Substitutions in a nanobody directed at a Flavobacteriaceae cyclase

The starting design is a 120-residue nanobody (VHH) set against a cyclase from Flavobacteriaceae, or possibly one domain of that protein. Every structure here is computed, and every binding outcome is inferred from those structures without any measurement.

Target sequence: MTLFFNARYPYIDINSGGSINGYINAVKSGLMVVDNDTKIIPGHGNLSNKAEYLTFLNMLETVKAAVLKEIENGKTEDEVSENTSLTKTYDDLGYGDHFINSKKMRRTVYQSLKN

Starting nanobody: EVQLVESGGGLVQPGGSLRLSCTTSTSGLTVLITGWYRQAPGKQRELVASINNYGDTNYADSMKGRFTISRDNARNTVFLEMNNLTTEDTAVYYCNALVRIFLGLQADYWGQGTQVTVSS

Predicted complex (target, then binder):
Amino acid sequence: MTLFFNARYPYIDINSGGSINGYINAVKSGLMVVDNDTKIIPGHGNLSNKAEYLTFLNMLETVKAAVLKEIENGKTEDEVSENTSLTKTYDDLGYGDHFINSKKMRRTVYQSLKN
Amino acid sequence: EVQLVESGGGLVQPGGSLRLSCTTSTSGLTVLITGWYRQAPGKQRELVASINNYGDTNYADSMKGRFTISRDNARNTVFLEMNNLTTEDTAVYYCNALVRIFLGLQADYWGQGTQVTVSS
């Protein structure tokens, strides 16, 4: 059984008070704890490293910024969820080929930012 | 550790039905989403259906109306009911669980897969 950190869109539990900003803060906190000598993933033969954490953070920040710009331009939740350009870079890398697809990622980030 | 045990695959005639089961056991880790992927020979693995810890379901468009995902929380088991099967549903079906393990870190755990073969 293989564990990989994060070439996927995450589950963000809006119903329990989760948010894109809270998730970003959690990842930043993890980056501060998982310094070069830290082993992170139980049962994983190949340990996720700081670079993978940073790549994941960059994805979150990029998608957040793209959705926020659409909100500032008056776009609706449906318009954002259908606008594939907002996530295309990471969609092309396969991030949406998991439980949280690209449309759901865009919608969740919108919902979190409109809170 | 996290273990996923699948059952329910097999050989069925076109138009038939099967029910897949996936039982998860964890060492106190939170399971966020459980579901199934499938992989047919020569094809990429694809999501079939998923269910989150609130019971919200998601289906691939090609499965809608024929497949139903459900969960029994008391038994930590997720079911996939597959109806009106065709030869195009022949694949290995993999259970997958998304688990929260650390600050912002989510990881997939996979079952070994169960073969579904639809043949006349």

Numbering runs sequentially along each chain, with no antibody scheme. The binder's CDR1 residues Leu32 and Ile33 rest on target Tyr11. Binder Ile33, Tyr37, Leu47, Ser50, Asn96 and Leu98 gather around Phe99, which sits in a target loop. In CDR2, Tyr54 hydrogen bonds to target Asp13 and Ser16. CDR3 spreads across the target's N-terminal stretch and the helix bearing Tyr23, with Gln106 hydrogen bonding to Tyr23 and the Tyr11 backbone, and Asp108 forming a salt bridge with target Arg8. Each variant is built on, and compared with, the best design so far, called the parent sequence.

With Thr34Ile and Gly35Leu in CDR1, the predicted hold of the binder on the target is essentially unchanged. Both original residues only graze target Phe99. Leu35 now lies against that ring, while Ile34 makes no lasting contact. Binder Tyr54 and Leu98 pick up packing elsewhere, but Tyr37 and Ser50 lose Phe99, so the gains and losses may cancel. The parent sequence stays.

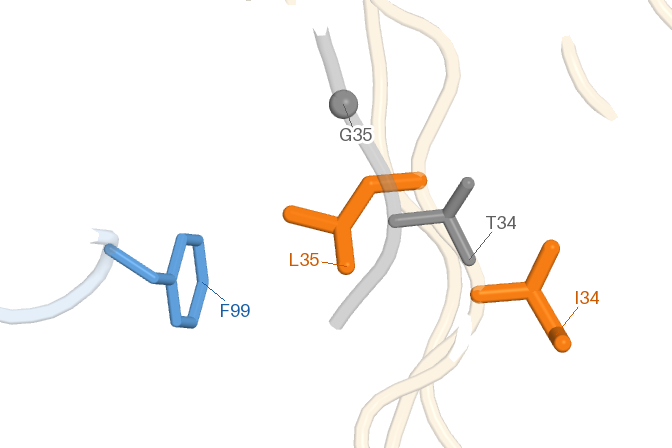
Thr34Ile and Gly35Leu beside target Phe99, with old side chains in gray, new ones in orange and target residues in blue. Only one of the repeated predictions is pictured each time, with dashes for its possible hydrogen bonds; the description keeps to bonds found in a majority of the models.

The computed effect of Asn53Leu and Asp56Glu in CDR2 is favorable. Neither original residue holds a contact with the target. Leu53 settles against target Tyr11, and Glu56 brushes Asn15. Binder Tyr54 loses its hydrogen bond to Ser16, and Phe102 leaves target Ile40. Covering an aromatic ring with a nonpolar side chain is a plausible source of the gain, though the substitutions are not tested apart. Both enter the parent sequence.

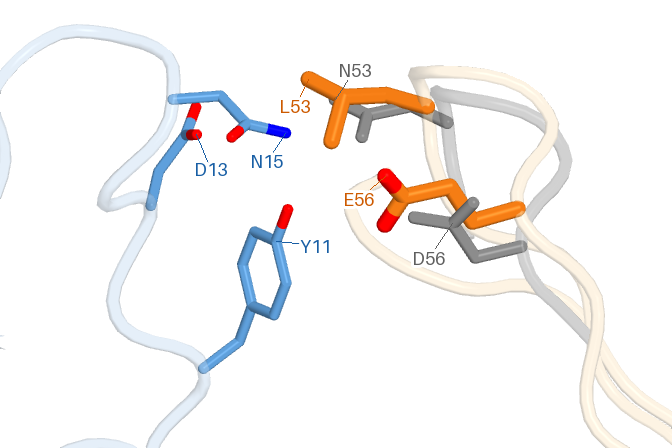
Asn53Leu and Asp56Glu with target Tyr11, Asp13 and Asn15.

Ser50Met in CDR2 gives what is likely, by prediction, a poorer binder than the parent sequence. Serine and methionine both lie against target Phe99, so the contacts do not explain the loss. There may be little spare room beside that ring. Ser50 is retained.

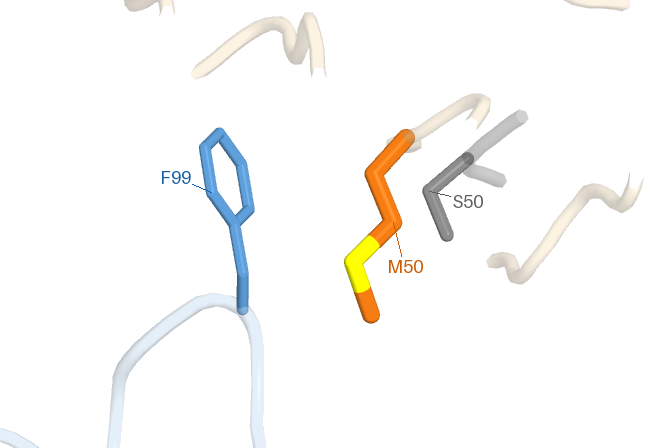
Ser50Met next to target Phe99.

Compared with the parent sequence, the binder carrying Ile101Tyr in CDR3 shows no real change in predicted affinity. Ile101 leans on target Ile41, whereas the tyrosine only skims Thr2, and binder Gln106 loses its contact with Pro10. Neither lost contact seems to carry much weight. The substitution is not kept.

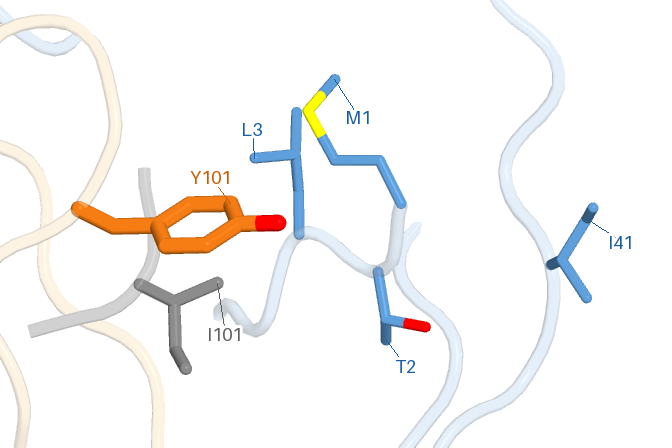
Ile101Tyr with target Met1, Thr2, Leu3 and Ile41.

Consider Tyr54Phe in CDR2, which tends to worsen modelled binding. The tyrosine hydrogen bonds to target Asp13 and rests against Asp13 and Asn15. Phenylalanine still touches Asp13 but loses both the bond and Asn15. Since the side chains differ only by a hydroxyl, that group probably matters as a donor to the carboxylate. Tyr54 stays.

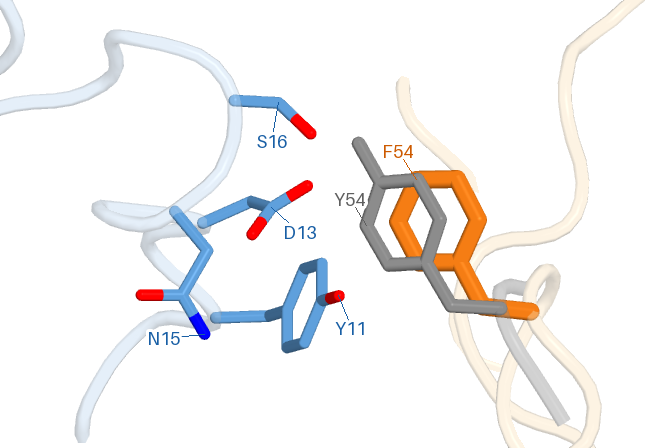
Tyr54Phe with target Tyr11, Asp13, Asn15 and Ser16.

Taken on its own, Leu53Phe appears to disfavor binding in the prediction. Leucine sits against target Tyr11, but phenylalanine finds no stable partner, much like the original asparagine. Being nonpolar is apparently not enough here, and the branched leucine may fit where a flat, rigid ring cannot. Leu53 remains.

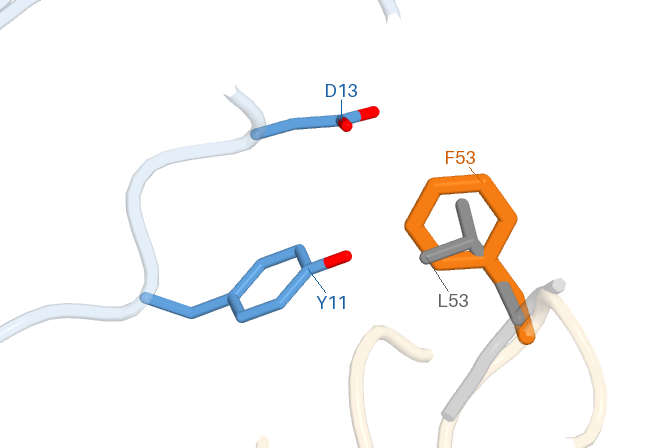
Leu53Phe near target Tyr11 and Asp13.

With Gly104Met and Leu105Phe in CDR3, the binder's predicted hold loosens. Position 104 keeps its backbone hydrogen bond to target Tyr23, and the methionine adds contact with Ala26. Phe105 meets the same target residues as leucine, Phe5 and Tyr53. These contacts give no reason for the loss, and neither substitution can be singled out. Both are dropped.

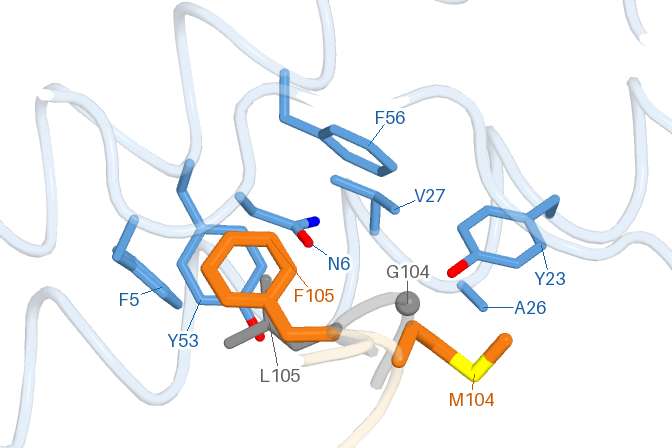
Gly104Met and Leu105Phe with target residues including Phe5, Tyr23, Ala26 and Tyr53.

The effect of Asn52Met in CDR2 on predicted binding is detrimental. The asparagine hardly reaches target Tyr11, while methionine presses against it. However, binder Leu53 loses Tyr11, and Tyr54 loses both its hydrogen bond to Asp13 and its contact with Asn15. The new contact seems to come at the expense of more useful ones next door. Asn52 is kept.

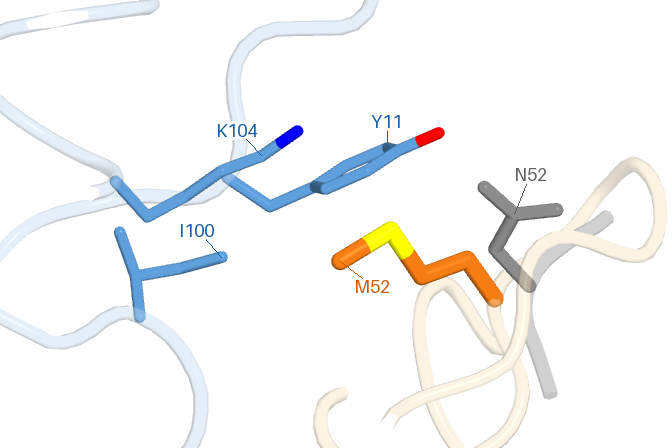
Asn52Met with target Tyr11, Ile100 and Lys104.

Leu105Pro in CDR3 likely makes a poorer binder than the parent sequence, according to the modelling. Leucine contacts target Phe5 and Tyr53, while proline keeps Tyr53 and trades Phe5 for Val27 and Phe56. The surroundings remain largely nonpolar, so the cost may lie in the way proline restricts the backbone. The parent sequence is unchanged.

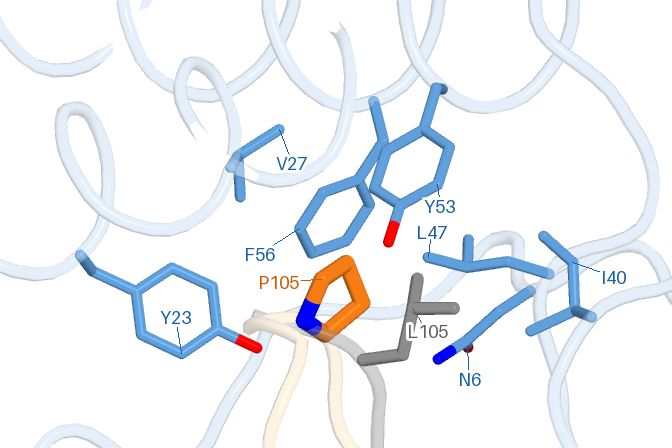
Leu105Pro with target residues including Tyr23, Val27, Tyr53 and Phe56.

Relative to the parent sequence, the binder carrying Ile33Arg in CDR1 shows a large loss of predicted affinity. Isoleucine nestles among target Tyr11, Phe99 and Ile100. With arginine, the complex has no reliable placement, so new contacts cannot be read. A charged group is probably costly to bury in this hydrophobic patch. The variant is set aside.

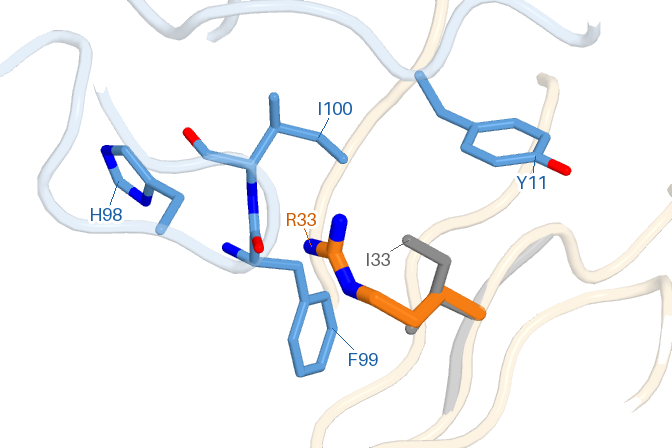
Ile33Arg, laid onto the parent's pose, with target Tyr11, His98, Phe99 and Ile100.

Consider Thr34Leu in CDR1 with Ala107Phe in CDR3, a pair that tends to weaken computed binding. Position 34 stays at the fringe of target Phe99. Ala107 touches target His44, whereas the phenylalanine lies against Phe4 and Phe5. That aromatic packing looks reasonable, and the contacts reveal neither the cause nor which substitution is responsible. Neither is carried forward.

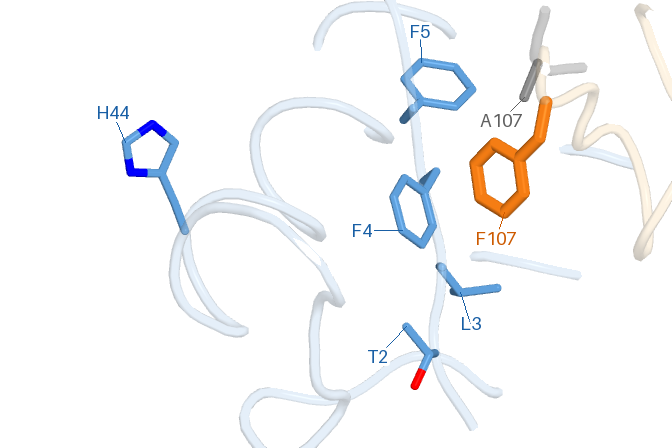
Ala107Phe with target residues including Phe4, Phe5 and His44.

By itself, Ile101Asn in CDR3 appears neutral for predicted binding. The contact with target Ile41 gives way to a glancing one with Leu3. The binder also shifts on the target, and its Leu105 moves from Tyr53 to Tyr23. With aliphatic, aromatic and polar residues all faring alike, position 101 looks peripheral. Ile101 stays.

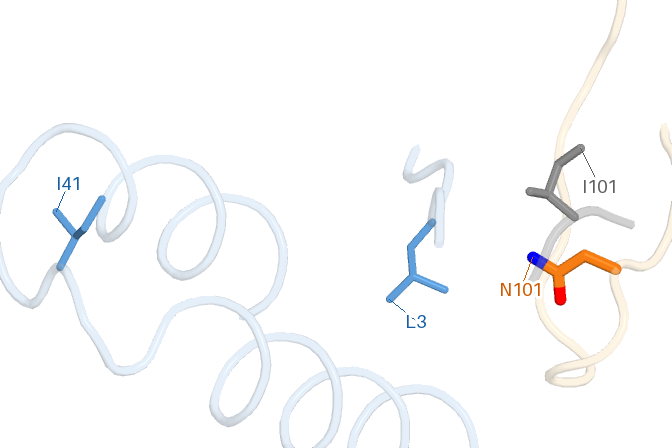
Ile101Asn with target Leu3 and Ile41.

With Leu103Gly in CDR3, the modelled hold of the binder tightens. Leucine lies against target Ser29 and Gly30, and its backbone hydrogen bonds to target Tyr53. Glycine gives these up and only brushes Ala26, so direct contacts do not account for the gain. Its backbone freedom may let the loop settle more comfortably along the target helix. Gly103 joins the parent sequence.

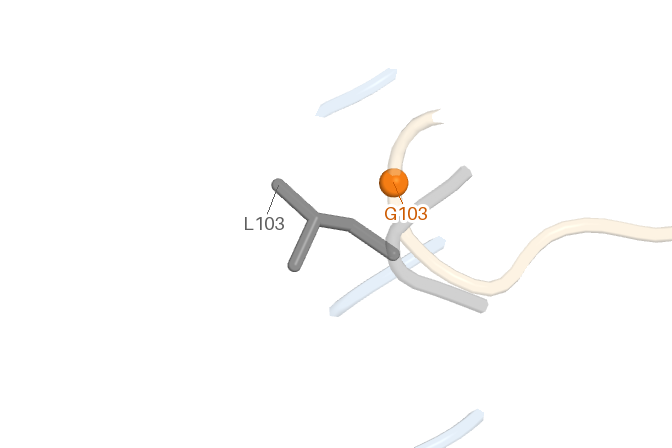
Leu103Gly, with the old binder laid onto the new pose and no target residue near enough to be drawn.

The predicted effect of Ile33Phe in CDR1 is favorable. In the current parent, isoleucine contacts target Tyr11 and Phe99, and phenylalanine reaches Ile100 as well. Binder Asn96 gains a hydrogen bond to target Arg8, while Tyr54 loses touch with Asn15. A larger nonpolar ring probably fills this patch better, which agrees with the result for arginine. Phe33 is carried forward.

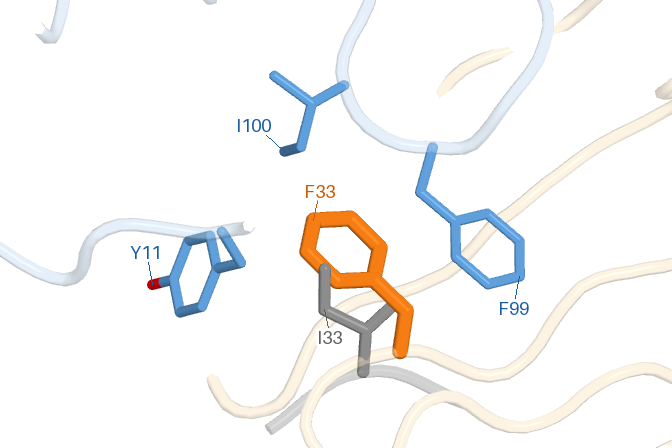
Ile33Phe with target Tyr11, Phe99 and Ile100.

Gln106Leu in CDR3 yields a binder predicted to be far poorer than the parent sequence. Glutamine lies against target Tyr11 and Tyr23, hydrogen bonding to the Tyr11 backbone through its side chain and to Tyr23 through its own backbone. With leucine, no dependable binding arrangement emerges. Leucine has no side-chain amide, which suggests that this polar group anchors the loop. Gln106 is retained.

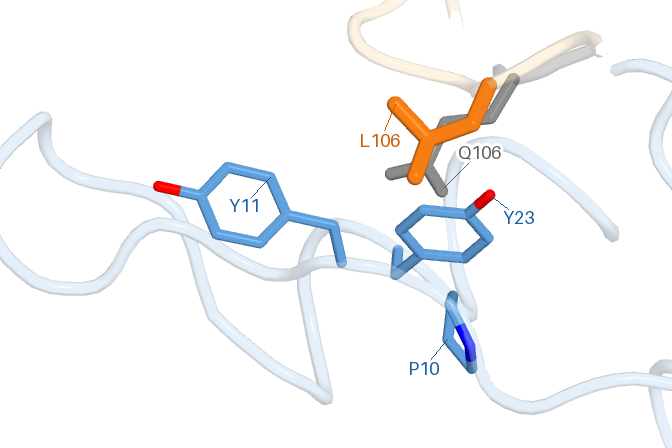
Gln106Leu with target Pro10, Tyr11 and Tyr23.

Against the parent sequence, the binder carrying Phe33Ile and Asn96Tyr shows a large drop in computed affinity. Ile33 gives up target Ile100, and Tyr96 in CDR3 touches Phe99 but lacks the hydrogen bond to Arg8. Binder Tyr37, Leu47 and Ser50 all lose Phe99, despite new contacts from Asn52, Tyr54 and Asn58. Returning to isoleucine undoes an earlier gain, and the size of the loss suggests that the bulky tyrosine adds to it, perhaps by crowding Phe99. Both are discarded.

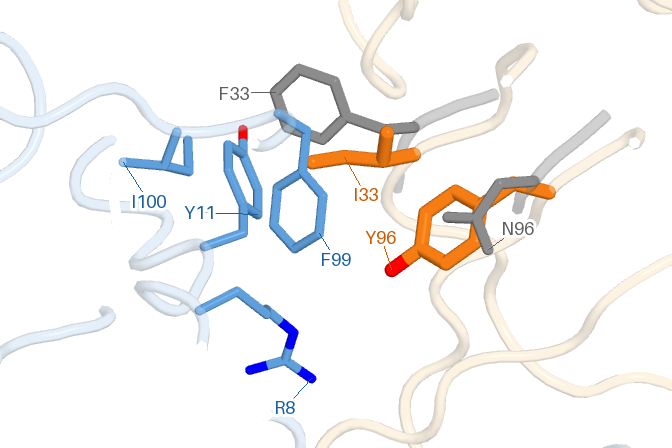
Phe33Ile and Asn96Tyr with target Arg8, Tyr11, Phe99 and Ile100.

Consider Thr34Ala in CDR1 with Ser50Val in CDR2, which together tend to worsen predicted binding sharply. In the parent, Thr34 skims target Phe99 and Ser50 rests against it. The variant cannot be placed on the target with any certainty. Valine may crowd the site, as suspected for methionine, but a contribution from Ala34 cannot be excluded. The parent sequence stands.

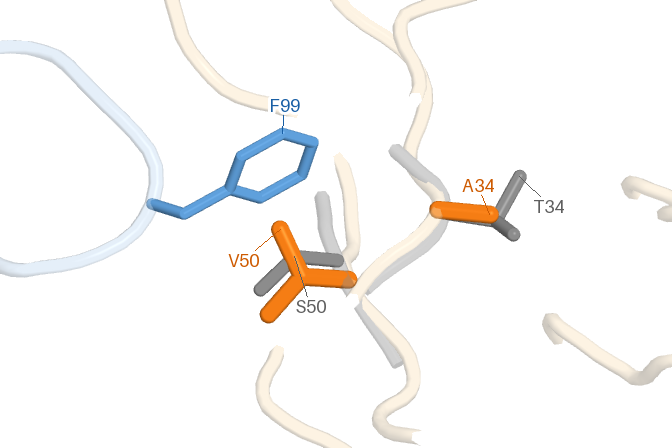
Thr34Ala and Ser50Val beside target Phe99.

Taken alone, Gly104Ala in CDR3 appears to disfavor modelled binding strongly. Glycine just grazes target Tyr23, and alanine grazes Tyr23 and Ala26. Binder Asn96 loses its hydrogen bond to Arg8 and Leu105 leaves Tyr23, while Ile101 and Tyr109 gain contacts at the target's N-terminus. So wide a response to a methyl group suggests that the loop needs a backbone shape that glycine adopts most easily. Gly104 stays.

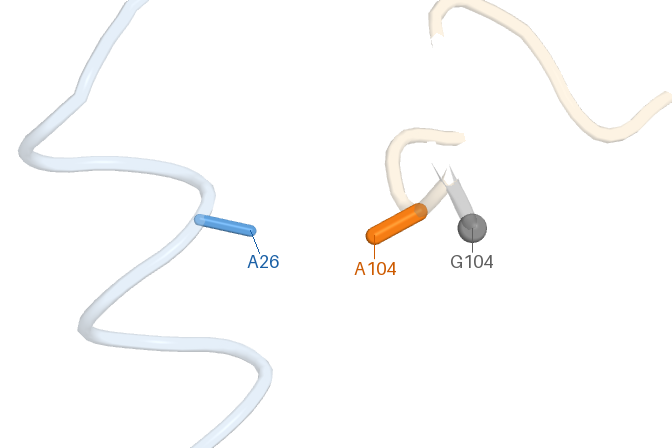
Gly104Ala next to target Ala26.

The best design overall carries Ile33Phe, Asn53Leu, Asp56Glu and Leu103Gly. It is predicted to bind far better than the starting design, and its interface is modelled with confidence.

Final nanobody: EVQLVESGGGLVQPGGSLRLSCTTSTSGLTVLFTGWYRQAPGKQRELVASINLYGETNYADSMKGRFTISRDNARNTVFLEMNNLTTEDTAVYYCNALVRIFGGLQADYWGQGTQVTVSS

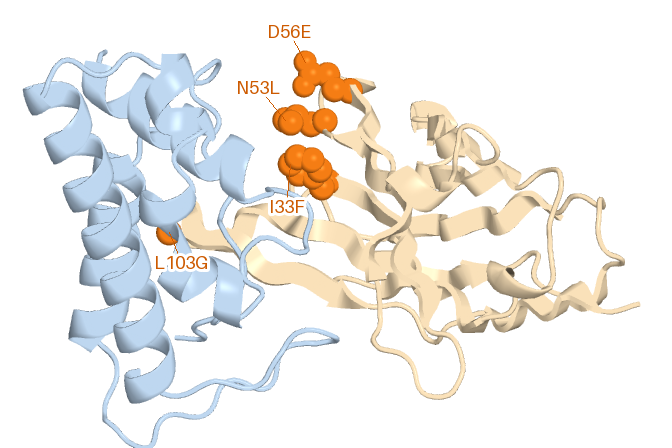
The whole final complex, with the target in pale blue, the binder in pale orange and side chains that differ from the start as orange spheres.

For this target, the predictions favor nonpolar cover over Tyr11, Phe99 and Ile100. Binder position 33 does best with phenylalanine, which spans that patch, while Leu32 and Leu53 also rest on Tyr11. Binder Tyr37, Leu47, Ser50, Asn96 and Leu98 surround Phe99, and keeping the small polar residues at 50 and 96 is preferred.

The favored polar anchors are a tyrosine hydroxyl at binder position 54 for target Asp13, and a glutamine at 106 for the Tyr11 backbone and Tyr23. Binder Asn96 and Asp108 engage target Arg8, although Asp108 is never varied. Along the target helix, the predictions prefer glycines at binder positions 103 and 104, followed by a leucine that lies on Tyr23, Ala26 and Val27. Position 101 tolerates varied side chains.

The predictions argue against arginine at binder position 33, extra bulk at 50 or 52, phenylalanine at 53 or 54, alanine at 104, proline at 105 and leucine at 106. A new contact is of doubtful value here when it displaces those already made with target Tyr11, Asp13 or Phe99.